# Minibinder designs against a DUF2946 family protein

Target, a DUF2946 family protein: MDDIVKQAMAKWPNVPNCYGWLGLDARGNWRMRDERAQQLGLAGDKLSNPALVGFIVRNYGSDERGCWYFQNGPQRVYLNLETTPFVARTDPAAGFALHTGAAFAPEAAWLTEAGELVLRQGDTVAQLDDRDMAQAMERLEIGGRPAGDDALLAWLSAADATRGQTPDRTAPATDAAPNRGLSPVSAPLVLRAGGRDIPVQHLRSEDIPSRFNFQRLPAA

Starting binder: SEEEEVREELERLREEVEEKLEEAGDDEEERIRLEEEFIDQVIGVLGGQPEDSIRYWFKFVYDVLEED

Predicted starting complex, target first:
Amino acid sequence: MDDIVKQAMAKWPNVPNCYGWLGLDARGNWRMRDERAQQLGLAGDKLSNPALVGFIVRNYGSDERGCWYFQNGPQRVYLNLETTPFVARTDPAAGFALHTGAAFAPEAAWLTEAGELVLRQGDTVAQLDDRDMAQAMERLEIGGRPAGDDALLAWLSAADATRGQTPDRTAPATDAAPNRGLSPVSAPLVLRAGGRDIPVQHLRSEDIPSRFNFQRLPAA
Amino acid sequence: SEEEEVREELERLREEVEEKLEEAGDDEEERIRLEEEFIDQVIGVLGGQPEDSIRYWFKFVYDVLEED
């Protein structure tokens, strides 16, 4: 956080928070949503000026509610997030990079039924930009072999079929193999990145915000 | 009026940064420095103003920096 911003917060401690004026889209673009865009539910105009974008990035953070904001001097400007608080791209030198320009070395990954790949390093959660999904798919493996479309669909179907299963304590044993594992699964899905294998878990698209403790549409 | 004084100061800052950017020409490092200084100056003018003036900050800074 910039020193001028810290000084402004101390000088003007009672400035109300701002909601609805800033967005971050699924491709990592910062967007200004003026009154018309807010009224019409539009994503807003892309911010591209390097000084302005840099100022936002240096002053970007979250609160105890899991709501993300940019500290604009004395005022928090809360974000509407299309996806996750960060957005990832593939990067030839670093493997991945965040929309902020920072290098990103994910330790864990999740794939959703909607084809969303969510990556995490520490507390940083970033969905992969859809333009890079083809490159990422080439790095997915099941059983040590590149994951073809059919194998990946089978993996997703198997994960989804077991997700809603709850052991029934009163149900008799059946010909289905109920205790081979309460969650029978296909071979593990792995993302190969940076010379290592990152395990990939299933996640429902609707569960992304709750799983990672953030809010997409903050309100007062 | 305080509102008119704020508007006059913002207009002065806009004219000043536009003149300095014209003088800097193609010097990318100097342009970024000037634009960062402009952002800081507008915070100083609008930081103590009513809530609506802060919302105006975002639109004002956008119009100045994204139109150049």
């Amino acid at each position: 956080m910039d020193d001028i911003v810290k000084q402004a917060m101390a000088k003007w401690p009672n400035v109300p928070n701002c909601y609805g004026w800033l967005g971050l889209d699924a491709r990592g673009n910062w967007r200004m949503r003026d009154e018309r865009a807010q009224q019409l539910g539009l994503a807003g105009d892309k911010l591209s000026n390097p000084a302005l974008v840099g100022f936002i990035v240096r002053n970007y953070g979250s609160d105890e509610r899991g709501c993300w904001y940019f500290q604009n001097g004395p005022q928090r400007v809360y974000l509407n997030l299309e996806t996750t608080p960060f957005v990832a791209r593939t990067d030839p030198a670093a493997g991945f990079a965040l929309h902020t320009g920072a290098a990103f070395a994910p330790e864990a990954a999740w794939l959703t039924e909607a084809g969303e790949l969510v990556l995490r390093q520490g507390d940083t959660v970033a969905q992969l930009d859809d333009r890079d999904m083809a490159q990422a798919m080439e790095r997915l493996e099941i059983g040590g072999r590149p994951a073809g479309d059919d194998a990946l669909l089978a993996w997703l179907s198997a994960a989804d079929a077991t997700r809603g299963q709850t052991p029934d304590r009163t149900a008799p044993a059946t010909d289905a193999a109920p205790n081979r594992g309460l969650s029978p699964v296909s071979a593990p899905l792995v993302l190969r990145a940076g010379g290592r294998d990152i395990p990939v878990q299933h996640l429902r698209s609707e569960d992304i915000p709750s799983r990672f403790n953030f809010q997409r549409l903050p309100a007062a | 009026s305080e509102e008119e004084e704020v508007r006059e100061e913002l207009e002065r800052l806009r004219e000043e940064v536009e003149e300095k950017l014209e003088e800097a020409g193609d010097d990318e490092e100097e342009r970024i420095r000037l634009e960062e200084e402009f952002i800081d100056q507008v915070i100083g003018v609008l930081g103590g103003q009513p809530e609506d003036s802060i919302r105006y900050w975002f639109k004002f800074v956008y119009d100045v920096l994204e139109e150049d």

All structures and effects here are computational predictions, with outcomes judged from interface scores and not by experiment.

## Design 1: E35D, I43L, E51M, E66L

With E35D, I43L, E51M and E66L, the binder is predicted to bind far worse than the start. It cannot be placed reliably on the target, so only the old contacts offer clues. Binder Glu66, in helix 3, hydrogen-bonds to target Ser48 and to the backbone of Ser48 and Asn49, which a leucine side chain cannot do. Binder Glu35 bonds to target Asn49, Ile43 rests on target Phe55 and Gly73, and Glu51 touches target Pro16. Any of the mutations could be responsible, and the start remains the current lead.

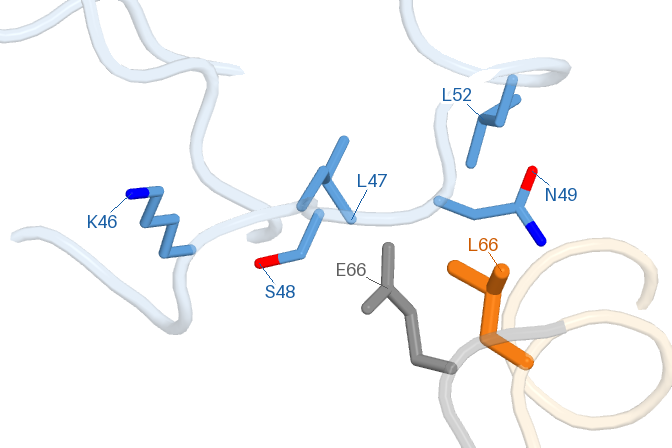
E66L near target Leu47, Ser48 and Asn49, with the old side chain gray, the new one orange and target residues blue. These views use one predicted model apiece and draw its polar contacts as dashes; only those that persist from model to model count as bonds in the text.

## Design 2: G47Q, R55K, Y62G, E67N

The predicted effect of G47Q, R55K, Y62G and E67N is strongly negative. Binder Gln47 reaches target Ala8 and Trp12, and Lys55 stays against target Trp21 while forming a salt bridge with target Glu35. Position 67 stays out of contact. However, removing the ring of binder Tyr62 uncovers target Met32, Asp45 and Leu47, and binder Ile43 loses target Gly73. The missing ring, replaced by a glycine that tends to loosen helices, is a plausible but untested cause.

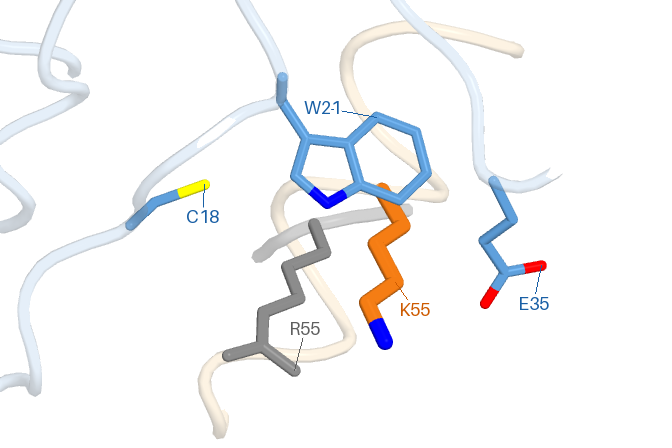
R55K with target Cys18, Trp21 and Glu35.

## Design 3: I32R, E35Y, E36P, G47A

I32R, E35Y, E36P and G47A make a design that is far inferior by the score. No dependable binding arrangement emerges. All the mutations lie in helix 2, where the current lead sets Ile32 against target Pro50, bonds Glu35 to target Asn49 and pairs Glu36 with target Arg58. Proline cannot form that salt bridge and may kink the helix, though its share of the loss is unknown.

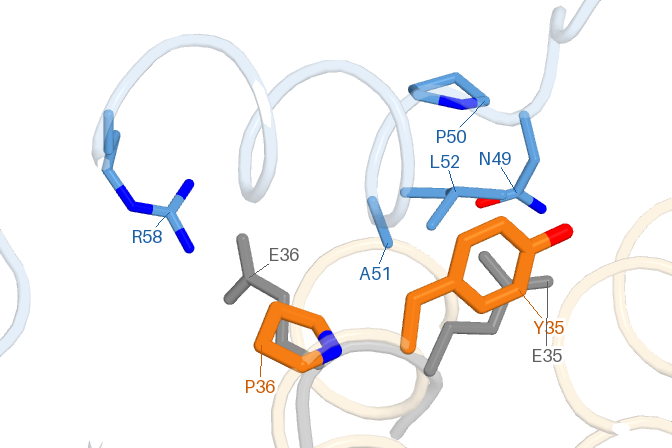
E35Y and E36P, laid onto the earlier design's pose, near target Asn49, Ala51 and Arg58.

## Design 4: W57F

W57F is predicted to leave binding about unchanged. In helix 3, binder Trp57 lies against target Phe55, Phe70 and Asn72. The smaller phenylalanine trades Phe70 for Leu52, which binder Val61 now also touches. Either aromatic ring appears to suit this largely hydrophobic patch, and the current lead keeps tryptophan.

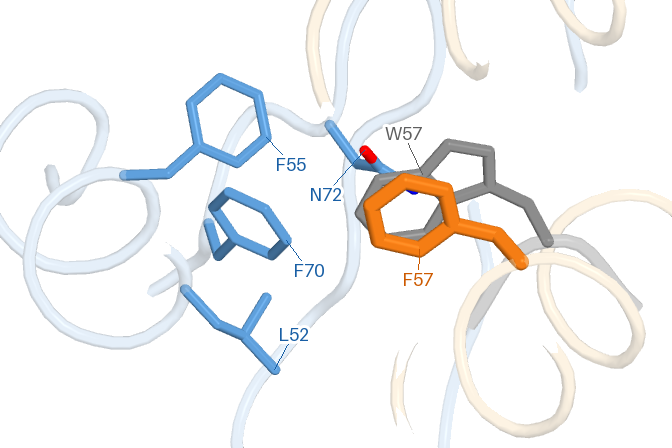
W57F among target Leu52, Phe55, Phe70 and Asn72.

## Design 5: G48P

G48P is predicted to diminish binding. Binder Gly48, in the loop after helix 2, only grazes target Trp12, whereas proline sits against it. Proline often stacks well on aromatic rings, so the contacts do not explain the decline, and the mutation is set aside.

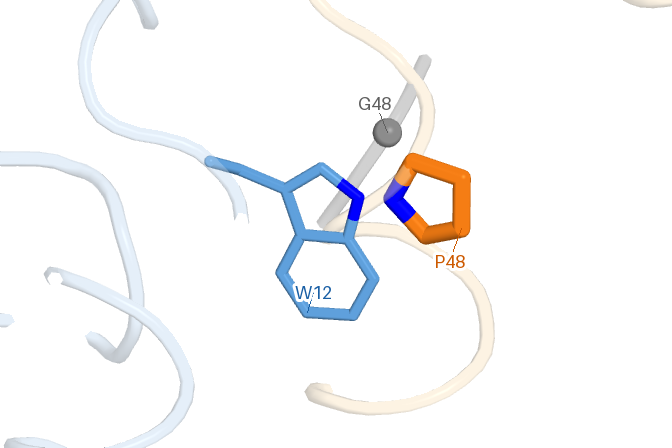
G48P beside target Trp12.

## Design 6: D63R

For D63R, the predicted effect is large and negative. The model no longer settles on a trustworthy complex. Binder Asp63, in helix 3, has no lasting contact with the target, so no lost interaction accounts for the result of reversing its charge.

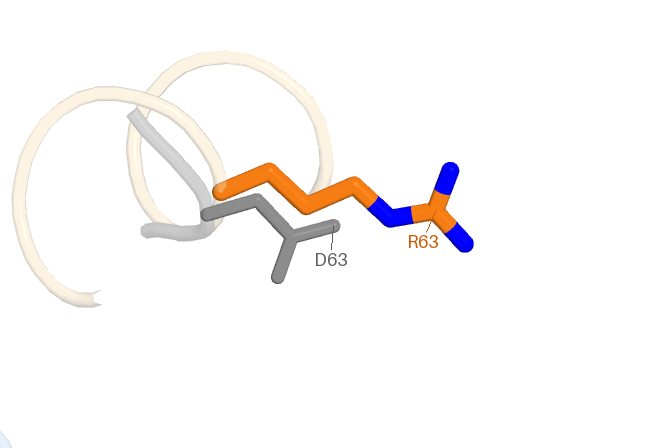
D63R, with no target residue close enough to be drawn.

## Design 7: E19R, G44A, G47S, G48P

The combination of E19R, G44A, G47S and G48P is inferior by the score. Binder Ser47 meets target Trp12 and Pro74, and Pro48 also leans on Trp12. Arg19, in helix 1, and Ala44 make no persistent target contact, while binder Ile43 slips off target Gly73. Covering more of Trp12 is not enough here, and the start is still the current lead.

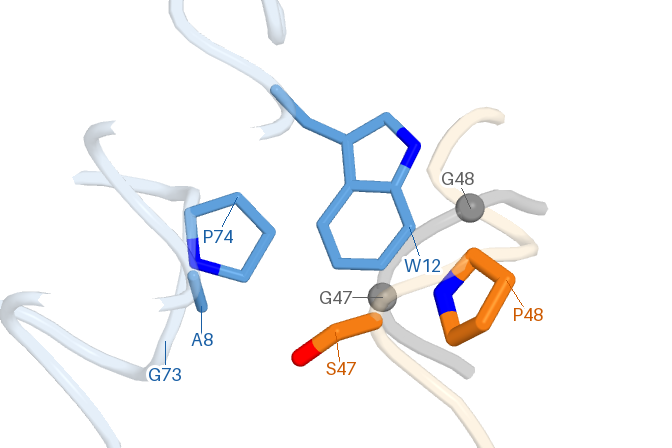
G47S and G48P near target Ala8, Trp12, Gly73 and Pro74.

## Design 8: G47S

With G47S alone, the binder is predicted to bind worse. At the end of helix 2, binder Gly47 just brushes target Trp12, Val15 and Pro74, while serine makes fuller contact with Trp12 and Pro74. The contacts give no clear reason for the decline, but the result shows that a closer fit need not be favored.

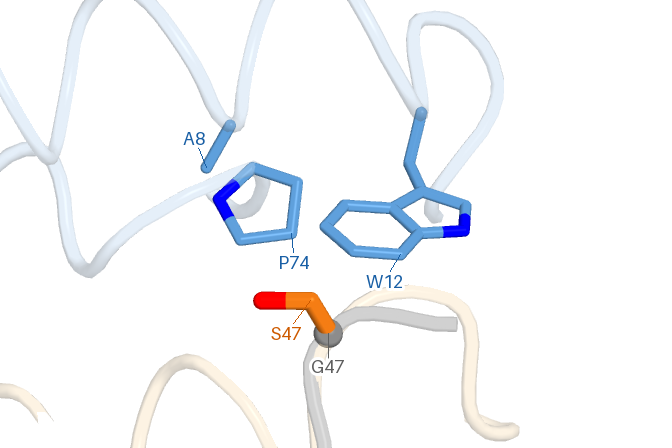
G47S with target Ala8, Trp12 and Pro74.

## Design 9: G47S, G48P, I54T, W57F

Together, G47S, G48P, I54T and W57F are predicted to boost binding. Binder Ile54, early in helix 3, simply rests against target Gln75. Threonine adds a hydroxyl and hydrogen-bonds to target Asn72 and Gln75, with its backbone also bonding to Gln75, and it nestles against target Cys18 and Val77. A small side chain with both polar and nonpolar parts suits this mix of amides and hydrophobic groups.

Binder Ser47, Pro48 and Phe57 repeat their earlier contacts. Binder Ile43 gains target Ile4 and Asn72, and Val61 gains target Leu52. Since none of the other three mutations helps alone, I54T is an appealing explanation, but it is not isolated and the mutations may depend on one another. All four carry forward as the current lead.

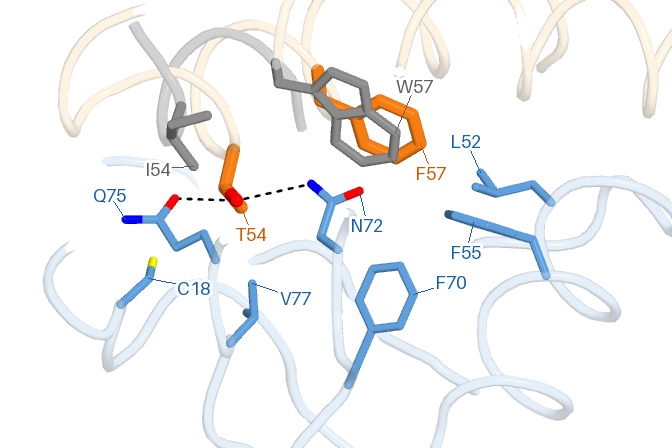
I54T and W57F with target Cys18, Leu52, Phe55, Asn72, Gln75 and Val77.

## Design 10: E36Y, P48V, F57R, E66Y

E36Y, P48V, F57R and E66Y are predicted to diminish binding sharply. The binder's position becomes uncertain. Arg57 would bring a charge to target Leu52 and Phe55, where an aromatic ring sits in the current lead. The tyrosines replace the carboxylates that engage target Arg58, Ser48 and Asn49, and valine replaces the proline on target Trp12. These possible costs cannot be separated.

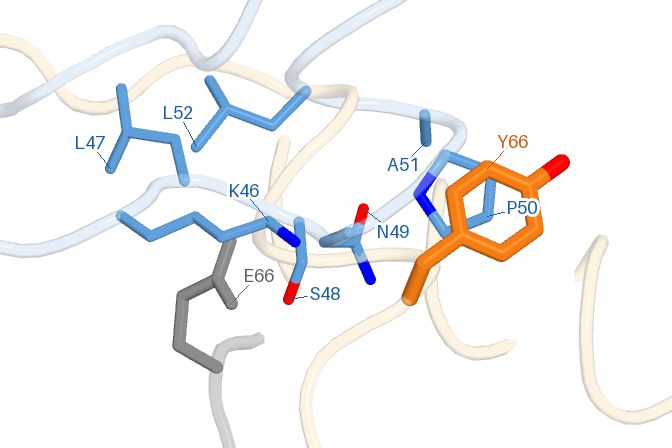
E66Y, laid onto the earlier design's pose, near target Leu47, Ser48 and Asn49.

## Design 11: S47V, R55W, K59F, Y62I

By the score, the design with S47V, R55W, K59F and Y62I is much inferior. Binder Trp55 and Phe59 both lie against target Trp21, and Phe59 reaches target Met32, but the salt bridge from Lys59 to target Glu35 disappears. Binder Ile62 keeps target Met32 and Leu47 but loses Asp45, and Val47 only skims target Trp12.

Helix 2 also loosens, as binder Ile39, Asp40 and Ile43 lose target Leu52, Ile4 and Asn72, respectively. The added hydrophobic bulk apparently fails to make up for these losses.

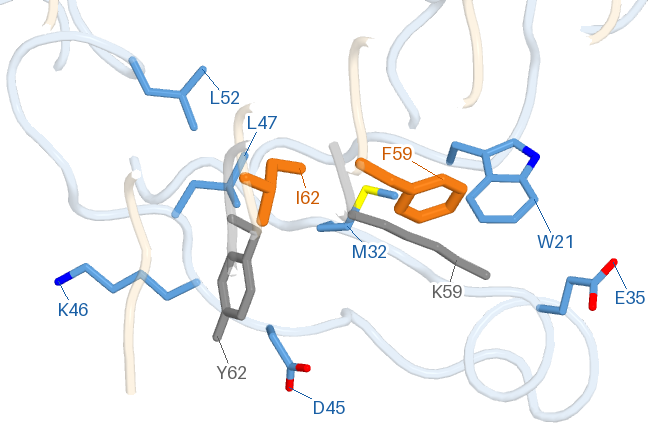
Y62I and K59F near target Trp21, Met32, Glu35, Asp45 and Leu47.

## Design 12: E35R, I43L, K59M, Y62L

Carrying E35R, I43L, K59M and Y62L, the binder is predicted to bind much worse. No credible complex is found. Methionine cannot keep the salt bridge from binder Lys59 to target Glu35, and Leu62 lacks the ring that spans target Met32, Asp45 and Leu47. The binder's own Glu35, bonded to target Asn49, is reversed in charge, while its Ile43 changes shape beside target Phe55. No single mutation can be blamed.

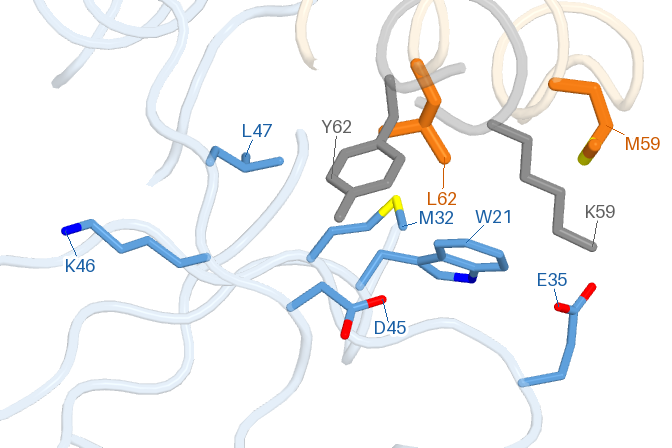
Y62L and K59M, laid onto the earlier design's pose, near target Trp21, Met32, Glu35 and Leu47.

## Design 13: S53L

The predicted effect of S53L is positive. Binder Ser53, near the start of helix 3, hardly reaches target Gln75. Leucine extends over both Gln75 and Pro74, probably burying the nonpolar proline ring and the carbon chain of the glutamine. Binder Lys59 loses its contact with target Trp21, yet the gain stands, and it belongs to this one mutation. This design becomes the current lead.

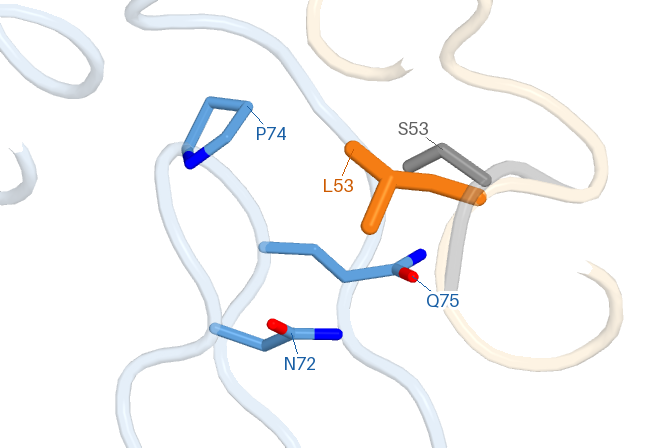
S53L with target Asn72, Pro74 and Gln75.

## Design 14: E5R

E5R is about level with the current lead by the score. Neither glutamate nor arginine at this helix 1 position stays in touch with the target, which likely explains why the charge matters so little. Glu5 is retained.

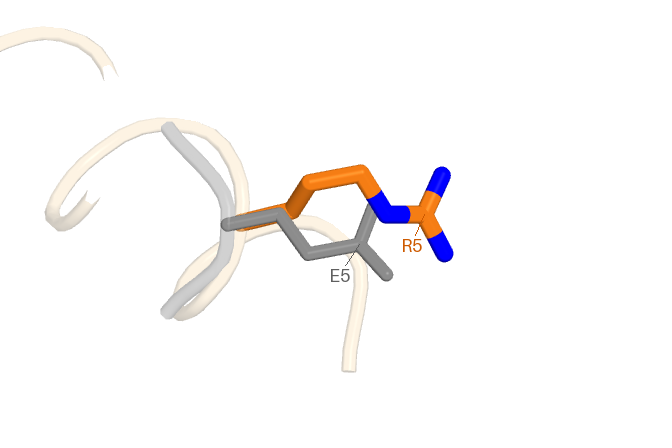
E5R, with no target residue near enough to be shown.

## Design 15: D63R

On the current lead, D63R has an essentially neutral predicted effect. Neither binder Asp63 nor Arg63 engages the target consistently. The same mutation was strongly unfavorable in design 6, so its effect depends on the surrounding sequence, perhaps because the improved interface is modelled more robustly. Asp63 stays.

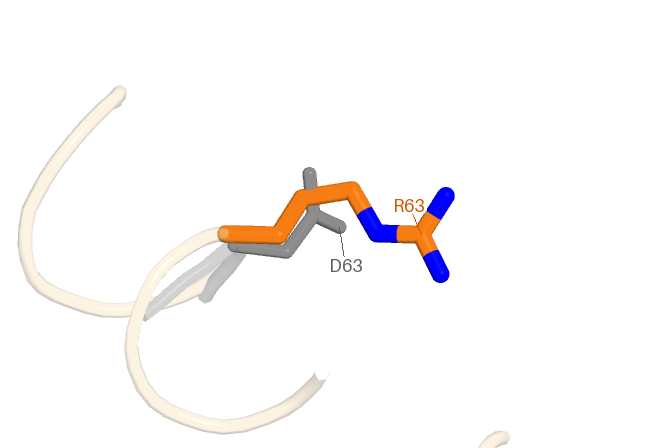
D63R, with no target residue within drawing range.

## Design 16: D40A

With D40A, the design is predicted to bind about as well as the current lead. Binder Asp40, in helix 2, touches target Ile4 and lies near the like charge of target Asp2. Alanine keeps the Ile4 contact and removes the potential repulsion, which seems to cost little. The mutation is not adopted.

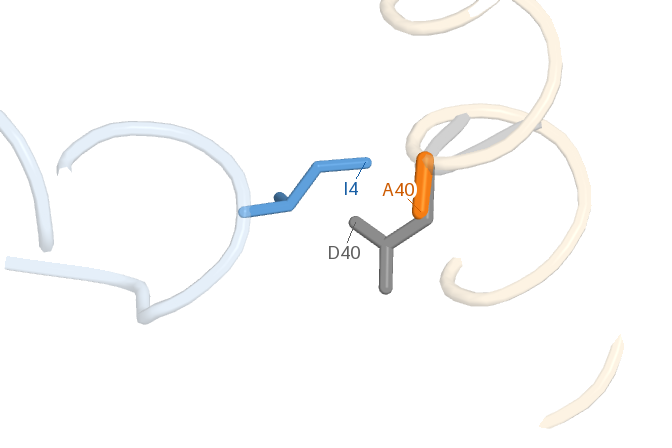
D40A beside target Ile4.

## Design 17: E36V, P48M, L53N, F57L

E36V, P48M, L53N and F57L are predicted to diminish binding greatly. The complex cannot be modelled with confidence. Valine cannot form the salt bridge to target Arg58, and polar Asn53 replaces the leucine covering target Pro74. The binder also gives up the proline beside target Trp12 and the aromatic ring beside target Phe55. Each is a possible contributor, and none is carried forward.

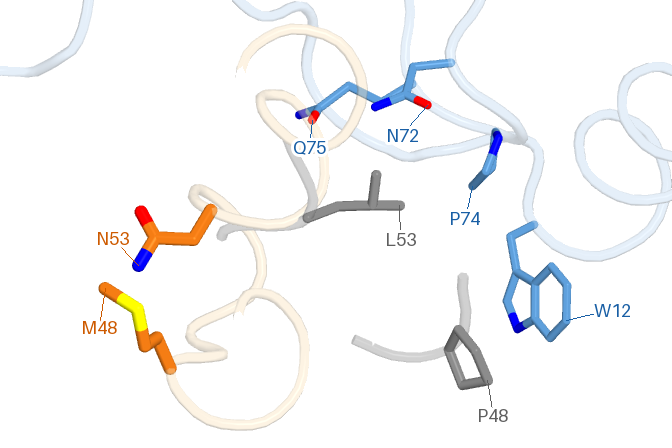
P48M and L53N, laid onto the earlier design's pose, near target Trp12, Pro74 and Gln75.

## The final design

Design 13 is the best overall. With G47S, G48P, S53L, I54T and W57F, it is predicted to bind far better than the start, and its interface is modelled with confidence.

Final binder: SEEEEVREELERLREEVEEKLEEAGDDEEERIRLEEEFIDQVIGVLSPQPEDLTRYFFKFVYDVLEED

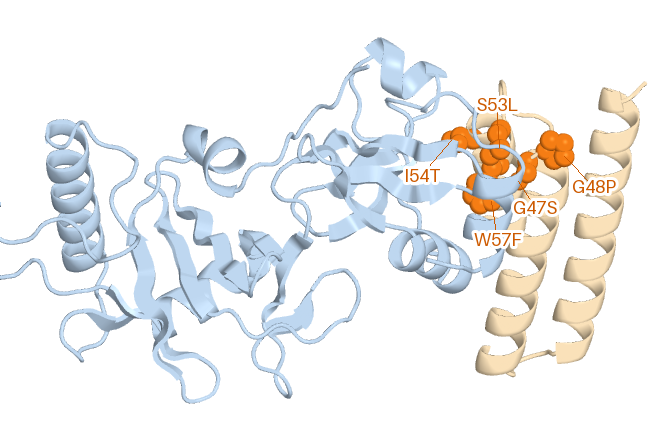
The final complex, with the target pale blue, the binder pale orange and the side chains that differ from the start as orange spheres.

## What this target wants from a binder

The predictions favor hydrophobic side chains from helices 2 and 3 at the center of the interface. Binder Ile39, Ile43, Val61 and an aromatic residue at 57 cover the area around target Leu52 and Phe55, while binder Phe58 and Tyr62 cover target Met32 and Leu47. Near target Asn72 to Val77, the favored pairing is a nonpolar leucine at binder position 53 and a small hydrogen-bonding threonine at 54. Only the leucine's benefit is isolated. Binder Ser47 and Pro48, beside target Trp12, are favored only in company with Thr54 and Phe57.

Polar partners surround this core. Binder Glu35 and Glu66 hydrogen-bond to the target's Ser48–Asn49 loop, binder Glu36 pairs with target Arg58, and binder Arg55 and Lys59 pair with target Glu35. Binder positions 5 and 40 tolerate the changes tried, as does 63 in the final background.

The predictions argue against stripping those polar anchors, shrinking Tyr62, putting a charge at 57 or placing proline within helix 2, although each warning comes from designs with several mutations. They also caution against counting on added contact alone, since the closer fit at target Trp12 does not by itself improve predicted binding.